# Tuning a nanobody against a bacterial four-helix bundle protein

The nanobody in this study covers a patch of a bacterial four-helix bundle protein where the two ends of the target's chain lie together. One side is the N-terminal loop and the helix that follows it. The other is a helix near the C-terminus, where hydrophobic side chains and a glycine sit among charged residues.

Target sequence: MNIEKFEDIIAWQRARELTKLVNCNFGNSRDSNFRDQICSASLSVMNNIAEGFERKSNNELKQFLFYAKGSCGEVRSMLYVALDLLYISKDRFQLLMELCLETSRLISGFIKSLNASK

Starting nanobody: QLQLVESGGGLVQPGGSLRLSCAASGFTVSDDFMAWVRQPHGKGLEYIATILLTSSLIWYSDSVKGRFTISRDNAKNTLYLQMNSLKPEDTAMYYCAKTVMITKKQPLILYKGQGTQVTVSS

In silico complex, binder last:
């Protein structure tokens, strides 16, 4: 694999943007349990990608990419709660959902690329 | 079964325009990462345009930015490439591809069609 650093991984770059937007929209939420969980889940997406990259084997990398995809699903699930409780507008929900879905698909594509090299 | 069929290539004079089409079957183009790549004769594949999901993320290589436009028609499950202000250096075989985007420099092609030839000459 010709990747020199995890900062070059598009899935990580999109996960970083997701984390930024989650914190911008929810970092000051008075619902502290919701805030802490969604912010932590978003951070876990980008951190699992980075950690997997720094591991030695493709099997370990794939495992961490699956963890990252799971955290992305957690963010996606919590965005529906944010919409239902009126923590964000419909426009903000759609923006965050699009980024979350894009991030998840990029992670899935990365996983698929590791399966094809078997 | 995945299938990508490119069409719309041909011979055109410099400054001209062409529109390439890519009919997809076996998957939905709006749900995947789709790209146009080209291969000049005797050279490697060049990644020229990418479209993701609801068209919220579109990327163009510097060599075609401002001249080429990627788009899709979800009702027809078809990807398009509008090519304007064509130059002789745009001469290549053009492929529609289902891809994975790991880095901007190293797209991985999961599947590409047979291609359509574009020739730009006086």
């Amino acid at each position: 694999m010709n990747i020199e650093k995890f900062e070059d991984i598009i899935a990580w770059q999109r996960a970083r943007e997701l984390t930024k937007l989650v914190n911008c929209n929810f970092g000051n939420s008075r619902d502290s349990n919701f805030r802490d969980q969604i912010c932590s889940a978003s951070l876990s997406v980008m951190n699992n990608i980075a950690e997997g990259f720094e591991r030695k084997s493709n099997n370990e990398l794939k495992q961490f990419l699956f963890y990252a995809k799971g955290s992305c699903g957690e963010v996606r699930s919590m965005l529906y709660v944010a919409l239902d409780l009126l923590y964000i507008s419909k426009d903000r929900f759609q923006l965050l959902m699009e980024l979350c879905l894009e991030t998840s698909r990029l992670i899935s594509g990365f996983i698929k690329s590791l399966n094809a090299s078997k | 079964q995945l299938q990508l069929v490119e069409s719309g290539g041909g011979l055109v004079q410099p400054g001209g325009s062409l529109r390439l089409s890519c009919a997809a079957s076996g998957f939905t183009v709006s749900d995947d990462f789709m790209a146009w790549v080209r291969q000049p004769h005797g050279k490697g594949l060049e990644y020229i345009a990418t479209i993701l999901l609801t068209s919220s993320l579109i990327w163009y290589s510097d060599s075609v930015k401002g001249r080429f436009t990627i788009s899709r028609d979800n009702a027809k499950n078809t990807l398009y490439l509008q090519m304007n202000s064509l130059k002789p250096e745009d001469t290549a075989m053009y492929y529609c591809a289902k891809t994975v985007m790991i880095t901007k420099k190293q797209p991985l092609i999961l599947y590409k069609g047979q291609g359509t030839q574009v020739t730009v000459s006086s």

All structures and binding effects here are computed predictions, not experimental measurements. Residues are numbered sequentially along each chain, without an antibody numbering scheme.

At the start, the binder's third hypervariable loop, CDR3, supplies most of the interface. Its I102 forms a backbone-to-backbone hydrogen bond with target I10 and rests against target F110 and S113. Binder M101 and K104 also meet I10, while binder T103 lies against target I3 and D8. Outside CDR3, binder F33 and L57 reach target L106 and E102, respectively.

Each candidate is made by swapping residues in the template, the best design so far.

## Candidate 1: F33A and V100N

Together, F33A and V100N are predicted to impair binding. In the template, binder F33 covers target L106 and binder V100 sits over target G109. The swaps shrink one hydrophobic side chain and make the other polar. The candidate has no reliable placement on the target, and the two effects cannot be separated here.

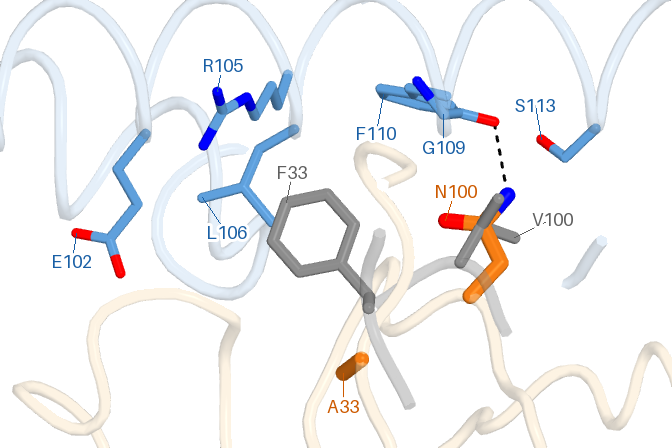
V100N and F33A near target L106 and G109, with old side chains gray, new ones orange and target residues blue. Throughout, dashed lines are the polar contacts of just the one model drawn; the discussion ignores those that don't recur across predictions.

## Candidate 2: K104N and L108D

The candidate carrying K104N and L108D comes out behind in the prediction. Binder K104 originally leans on target I10, and binder L108 on target S113. Both replacements offer less nonpolar surface, a possible cause, though the new contacts are uncertain.

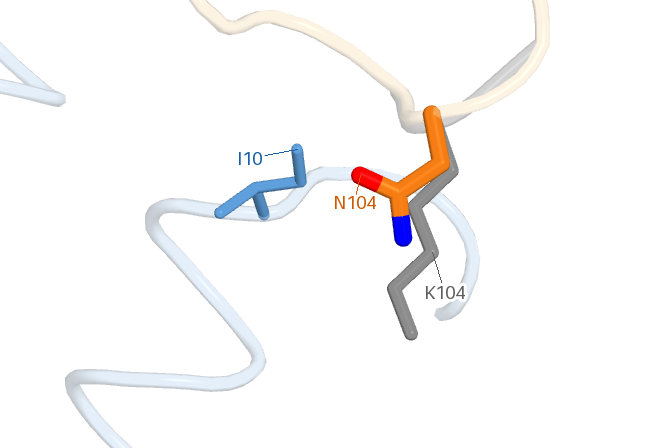
K104N beside target I10.

## Candidate 3: D31Y

With D31Y, predicted affinity is lower. Binder D31, in CDR1, only grazes target R105, and the tyrosine version cannot be positioned with confidence. Losing a negative charge near the arginine may matter, or the ring may be too bulky.

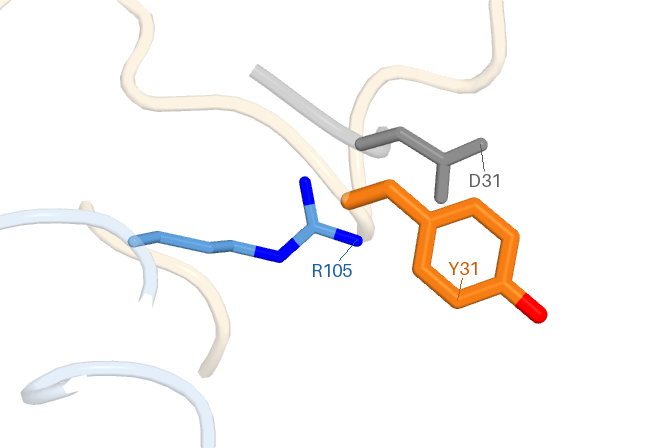
D31Y beside target R105.

## Candidate 4: F33A and Q106N

Pairing F33A with Q106N leaves predicted binding about the same, so the template stays. Binder A33 loses touch with target L106, but binder L52 now meets that leucine, perhaps compensating. Binder N106 keeps the glutamine's hydrogen bond to the backbone of target N2. Since F33A is tolerated here, V100N becomes the likelier problem in candidate 1.

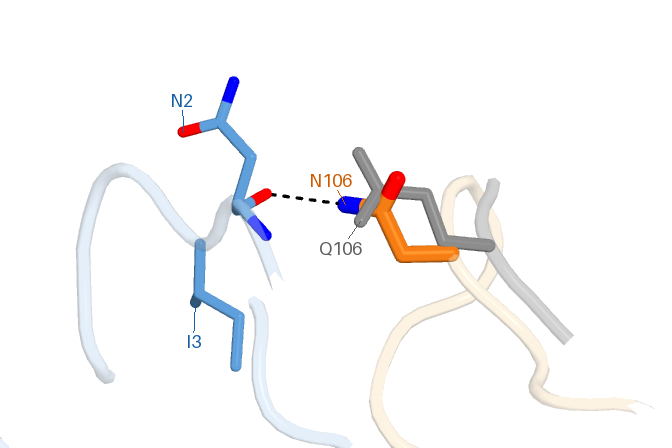
Q106N beside target N2 and I3.

## Candidate 5: F33P and V100N

Combining F33P with V100N lowers predicted affinity. The binder gives up the side chains that cover target L106 and G109, and no dependable arrangement emerges. Proline could distort the backbone at the end of CDR1, but V100N, shared with candidate 1, may be explanation enough.

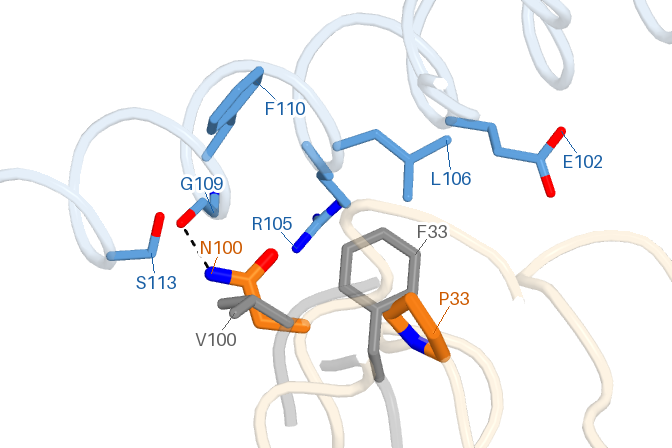
V100N and F33P near target R105, L106 and G109.

## Candidate 6: Q106N

On its own, Q106N comes out level with the template in the prediction and is not kept. The hydrogen bond to target N2 fades to a glancing contact, while binder L57 picks up target R14. That bond appears either to contribute little or to be easily offset.

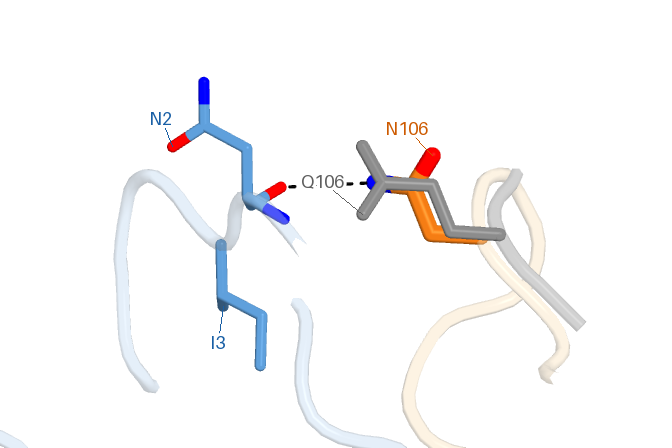
Q106N next to target N2 and I3.

## Candidate 7: F33I and I102S

F33I and I102S are predicted to impair binding severely. Binder I102 normally nestles against target F110 and S113 while its backbone pairs with target I10. Serine could make the same backbone bond, but lacks the hydrophobic bulk that probably steadies it. The new geometry is unresolved, and losing the ring over target L106 may also contribute.

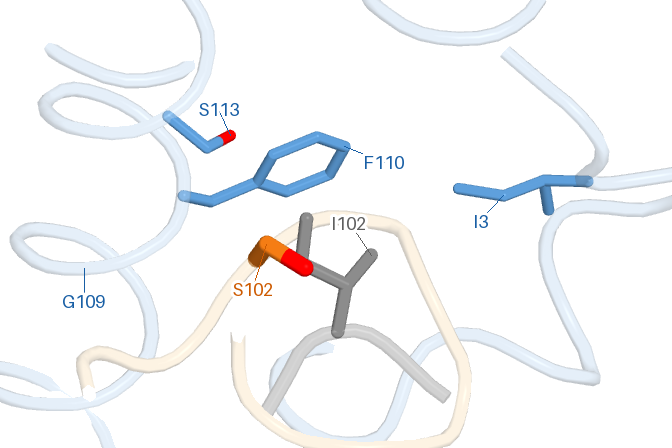
I102S, overlaid on the template's pose, near target I3, G109, F110 and S113.

## Candidate 8: L57K and T103R

With L57K and T103R, the design falls behind in the prediction. Binder L57 starts against target E102, and binder T103 against target I3 and D8. Positive charges near those acids look attractive on paper, yet no convincing complex results. The long side chains may not fit where the compact ones do.

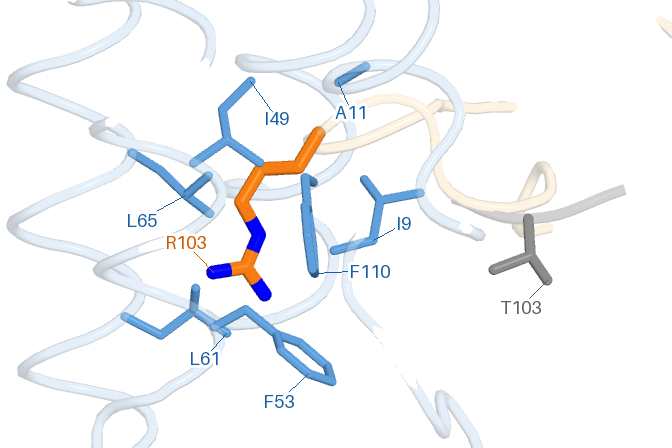
T103R, overlaid on the template's pose, with target residues including I9, A11 and F110.

## Candidate 9: F33Y and V100N

Predicted affinity drops with F33Y and V100N. What becomes of the contacts with target L106 and G109 is unclear, because the binder's placement is uncertain. V100N has now accompanied alanine, proline and tyrosine at binder position 33 with the same result, suggesting that asparagine suits the site over G109 poorly.

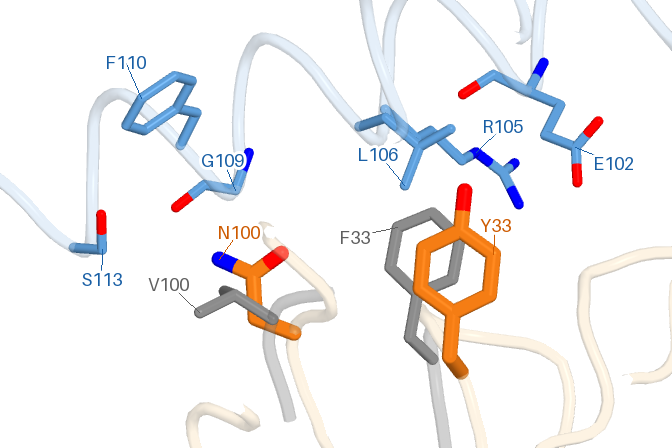
F33Y and V100N near target E102, L106 and G109.

## Candidate 10: T103L and K104F

T103L with K104F comes out far behind in the prediction. These CDR3 neighbours lie across target I3, D8 and I10 in the template, and the candidate finds no well-defined fit. Greater hydrophobicity is apparently not enough here. Leucine might crowd the threonine's site, though neither swap is tested alone.

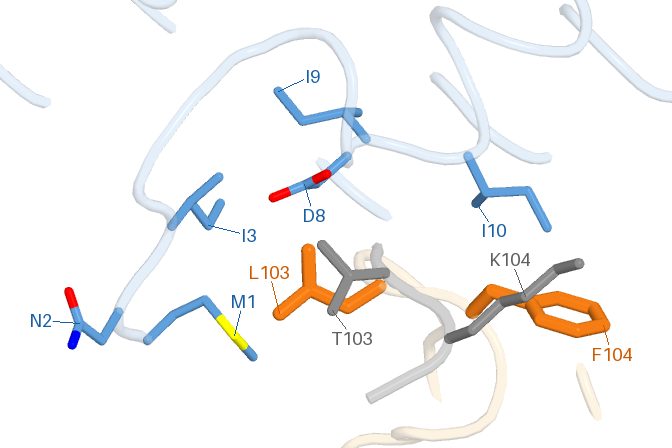
T103L and K104F near target I3, D8 and I10.

## Candidate 11: D31Y and T103Y

When D31Y is joined by T103Y, predicted affinity is much lower. The new contacts cannot be read reliably, but the loss exceeds that of D31Y alone, which implicates T103Y. A large ring probably fits badly where binder T103 meets target I3 and D8.

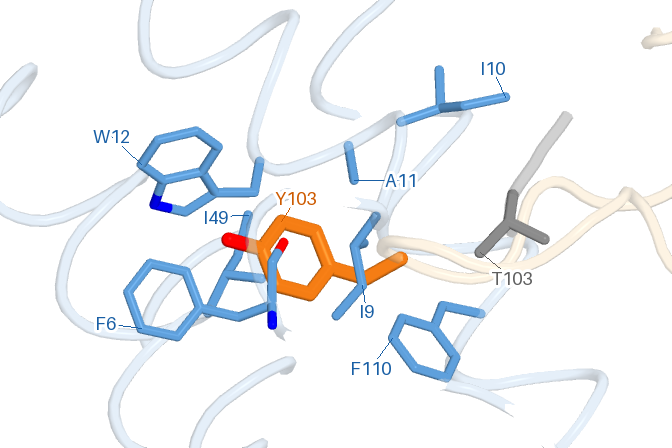
T103Y, overlaid on the template's pose, with target residues including I9, I10 and W12.

## Candidate 12: V100Q and I102L

The pair V100Q and I102L is predicted to impair binding greatly. One swap brings a neutral amide to the site over target G109, and the other moves the branch point of the side chain against target F110. Either could spoil a close fit, and there is no trustworthy structure to distinguish them.

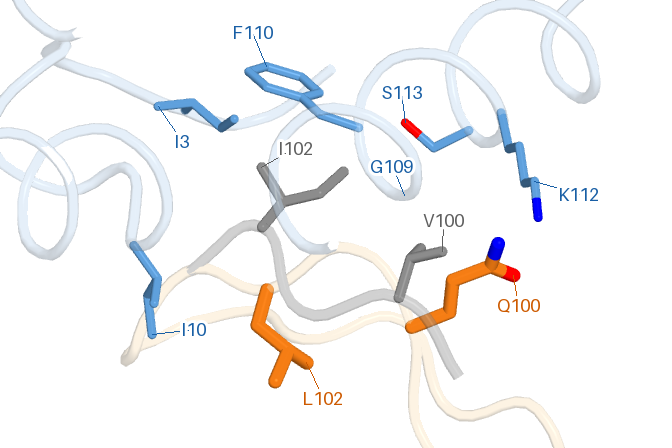
I102L and V100Q near target I10, G109, F110 and S113.

## Candidate 13: T54S and V100E

T54S and V100E are predicted to improve binding, and this candidate becomes the template. Binder E100 still lies over target G109 and adds salt bridges to target R105 and K112, which flank the glycine about a helical turn to either side. Binder position 54, in CDR2, has no consistent contact before or after, though nearby S56 gains a hydrogen bond to target E98.

Charge pairing is the likeliest explanation, and would account for glutamate faring better than the neutral amides. A contribution from T54S cannot be excluded.

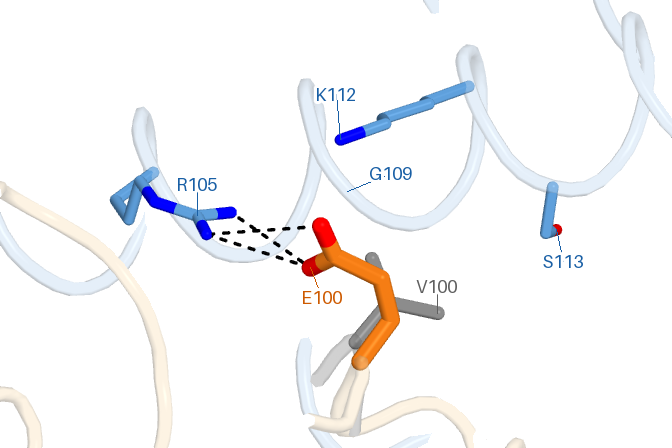
V100E among target R105, G109, K112 and S113.

## Candidate 14: K104N and Q106Y

K104N and Q106Y make little difference to predicted affinity, and neither is carried forward. Binder N104 rests on target I10 as the lysine does, while binder Y106 gives up only a faint contact with target N2. This tolerance points toward L108D as the liability in candidate 2, although the template has since changed.

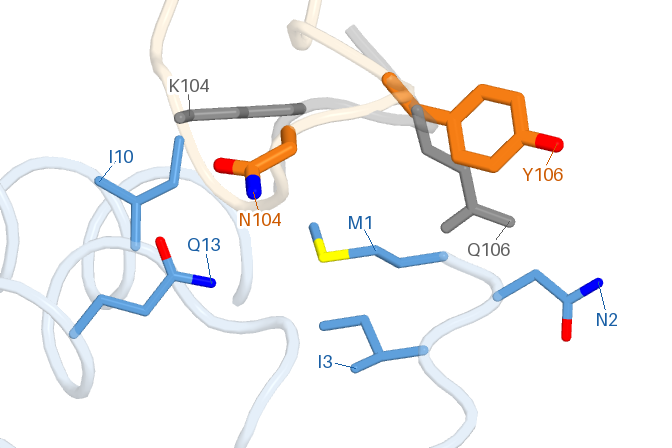
K104N and Q106Y near target N2, I10 and Q13.

## Candidate 15: E100G and L108Y

E100G plus L108Y puts the design far behind in the prediction. Glycine has no side chain to pair with target R105 and K112, and it may loosen CDR3. Tyrosine also adds bulk where binder L108 meets target S113. With the bound arrangement uncertain, both swaps remain suspects.

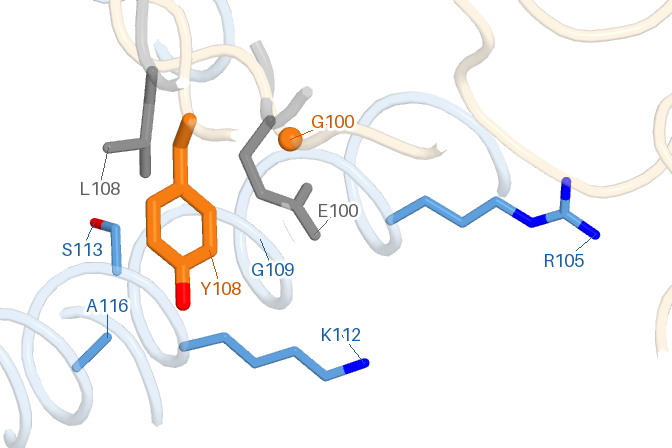
L108Y and E100G near target R105, K112, S113 and A116.

## Candidate 16: E100G and Q106K

With E100G and Q106K, predicted affinity falls sharply. Again, no clear binding mode emerges. Binder Q106 hardly reaches target N2 and has tolerated other swaps, so the probable cause is losing the glutamate's salt bridges and its cover over target G109.

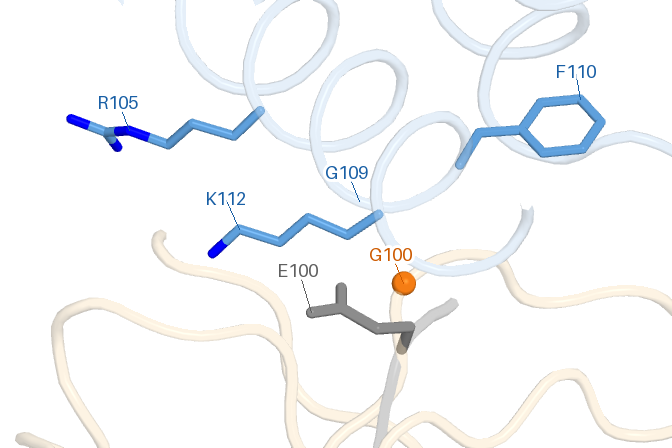
E100G near target R105, G109, F110 and K112.

## Candidate 17: K104Y

The single swap K104Y comes out ahead in the prediction and joins the template. Binder Y104 keeps the contact with target I10, where a ring plausibly offers a broader surface than a flexible lysine.

Other contacts shift too, so the benefit may not be purely local. Binder K105 now meets target D8, binder D32 forms a salt bridge with target R105, and binder L52 moves from target R105 to E102. A backbone hydrogen bond between binder D31 and target R105 disappears, as does the bond from binder S56 to target E98. That a ring suits position 104 casts more suspicion on T103L in candidate 10.

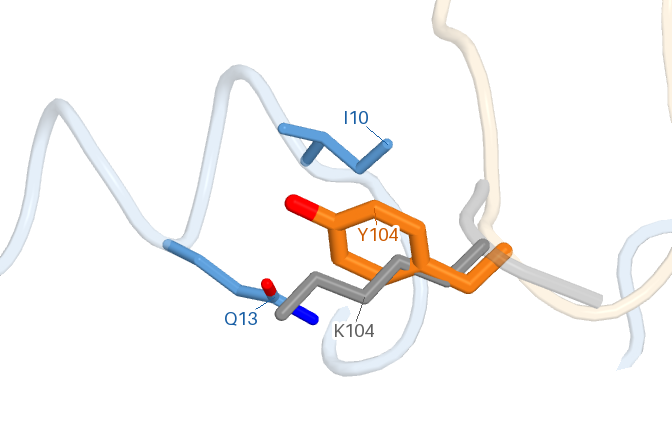
K104Y beside target I10 and Q13.

## Candidate 18: K105S

Swapping in K105S is predicted to impair binding, so the lysine stays. Binder K105 lies against target D8 and forms a salt bridge with it, whereas the short, neutral serine makes no lasting contact. The lysine's reach and charge probably both help.

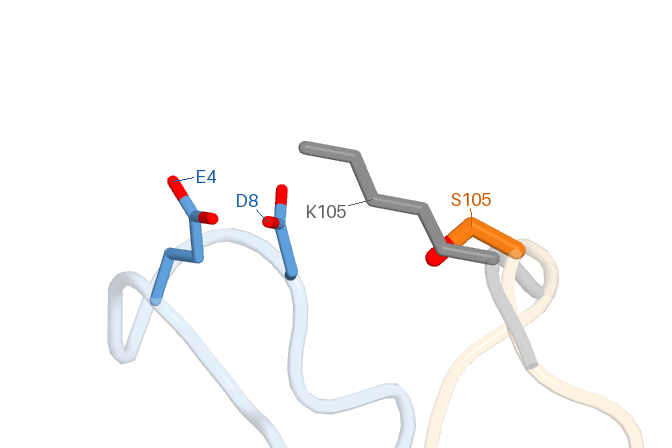
K105S near target E4 and D8.

## Candidate 19: F33Y and L52F

With F33Y and L52F, predicted affinity is higher, and both swaps are kept. Binder Y33 retains the ring's contacts with target R105 and L106, and now both touches and hydrogen-bonds to target E102. Binder F52 extends the leucine's contact with E102 to target I10 and L106, spanning both sides of the patch.

Binder L53 and S54 also gain backbone hydrogen bonds to target E102, while the salt bridge from binder D32 to target R105 is lost. Fuller packing and a well-paired carboxylate plausibly outweigh that loss, but neither swap can be credited alone.

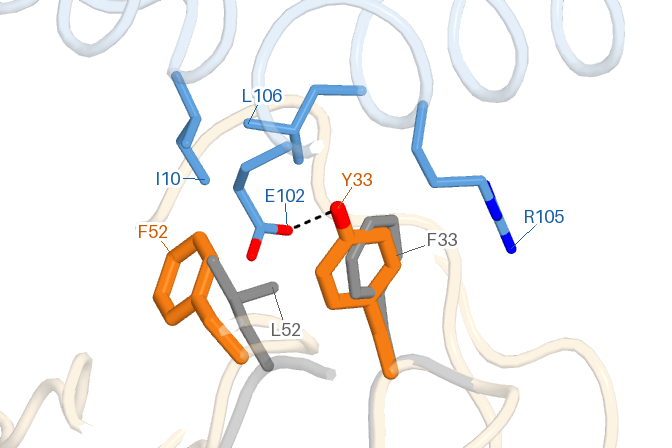
F33Y and L52F among target I10, E102, R105 and L106.

## What this target wants from a binder

The best design is candidate 19, which carries F33Y, L52F, T54S, V100E and K104Y. It comes out far ahead of the starting nanobody in the prediction, with a confidently modelled interface.

Final nanobody: QLQLVESGGGLVQPGGSLRLSCAASGFTVSDDYMAWVRQPHGKGLEYIATIFLSSSLIWYSDSVKGRFTISRDNAKNTLYLQMNSLKPEDTAMYYCAKTEMITYKQPLILYKGQGTQVTVSS

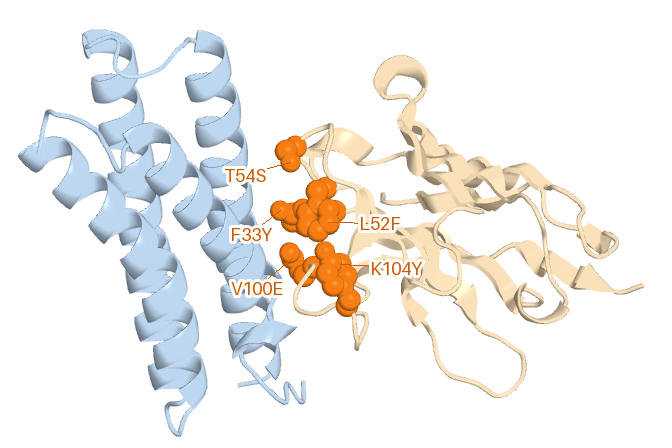
The whole final complex, with the target pale blue, the binder pale orange and side chains that differ from the start as orange spheres.

The predictions favor a hydrophobic centre bordered by matched charges. At the centre, binder I102 pairs its backbone with target I10 and rests on target M1 and F110, while binder M101 touches target I10 and L106. Aromatic rings suit binder positions 33, 52 and 104, which between them cover the same I10 and L106. At the border, the preferred residues are glutamate at binder position 100, facing target R105, and lysine at binder position 105, facing target D8. Target E102 takes hydrogen bonds from binder Y33 and CDR2.

The predictions argue against glycine or a neutral amide at binder position 100, larger replacements for T103, and disturbing I102 or L108, although all of that evidence comes from paired swaps. D31Y and K105S are each unfavorable alone. Binder position 106, at the edge of the interface, appears freer to vary.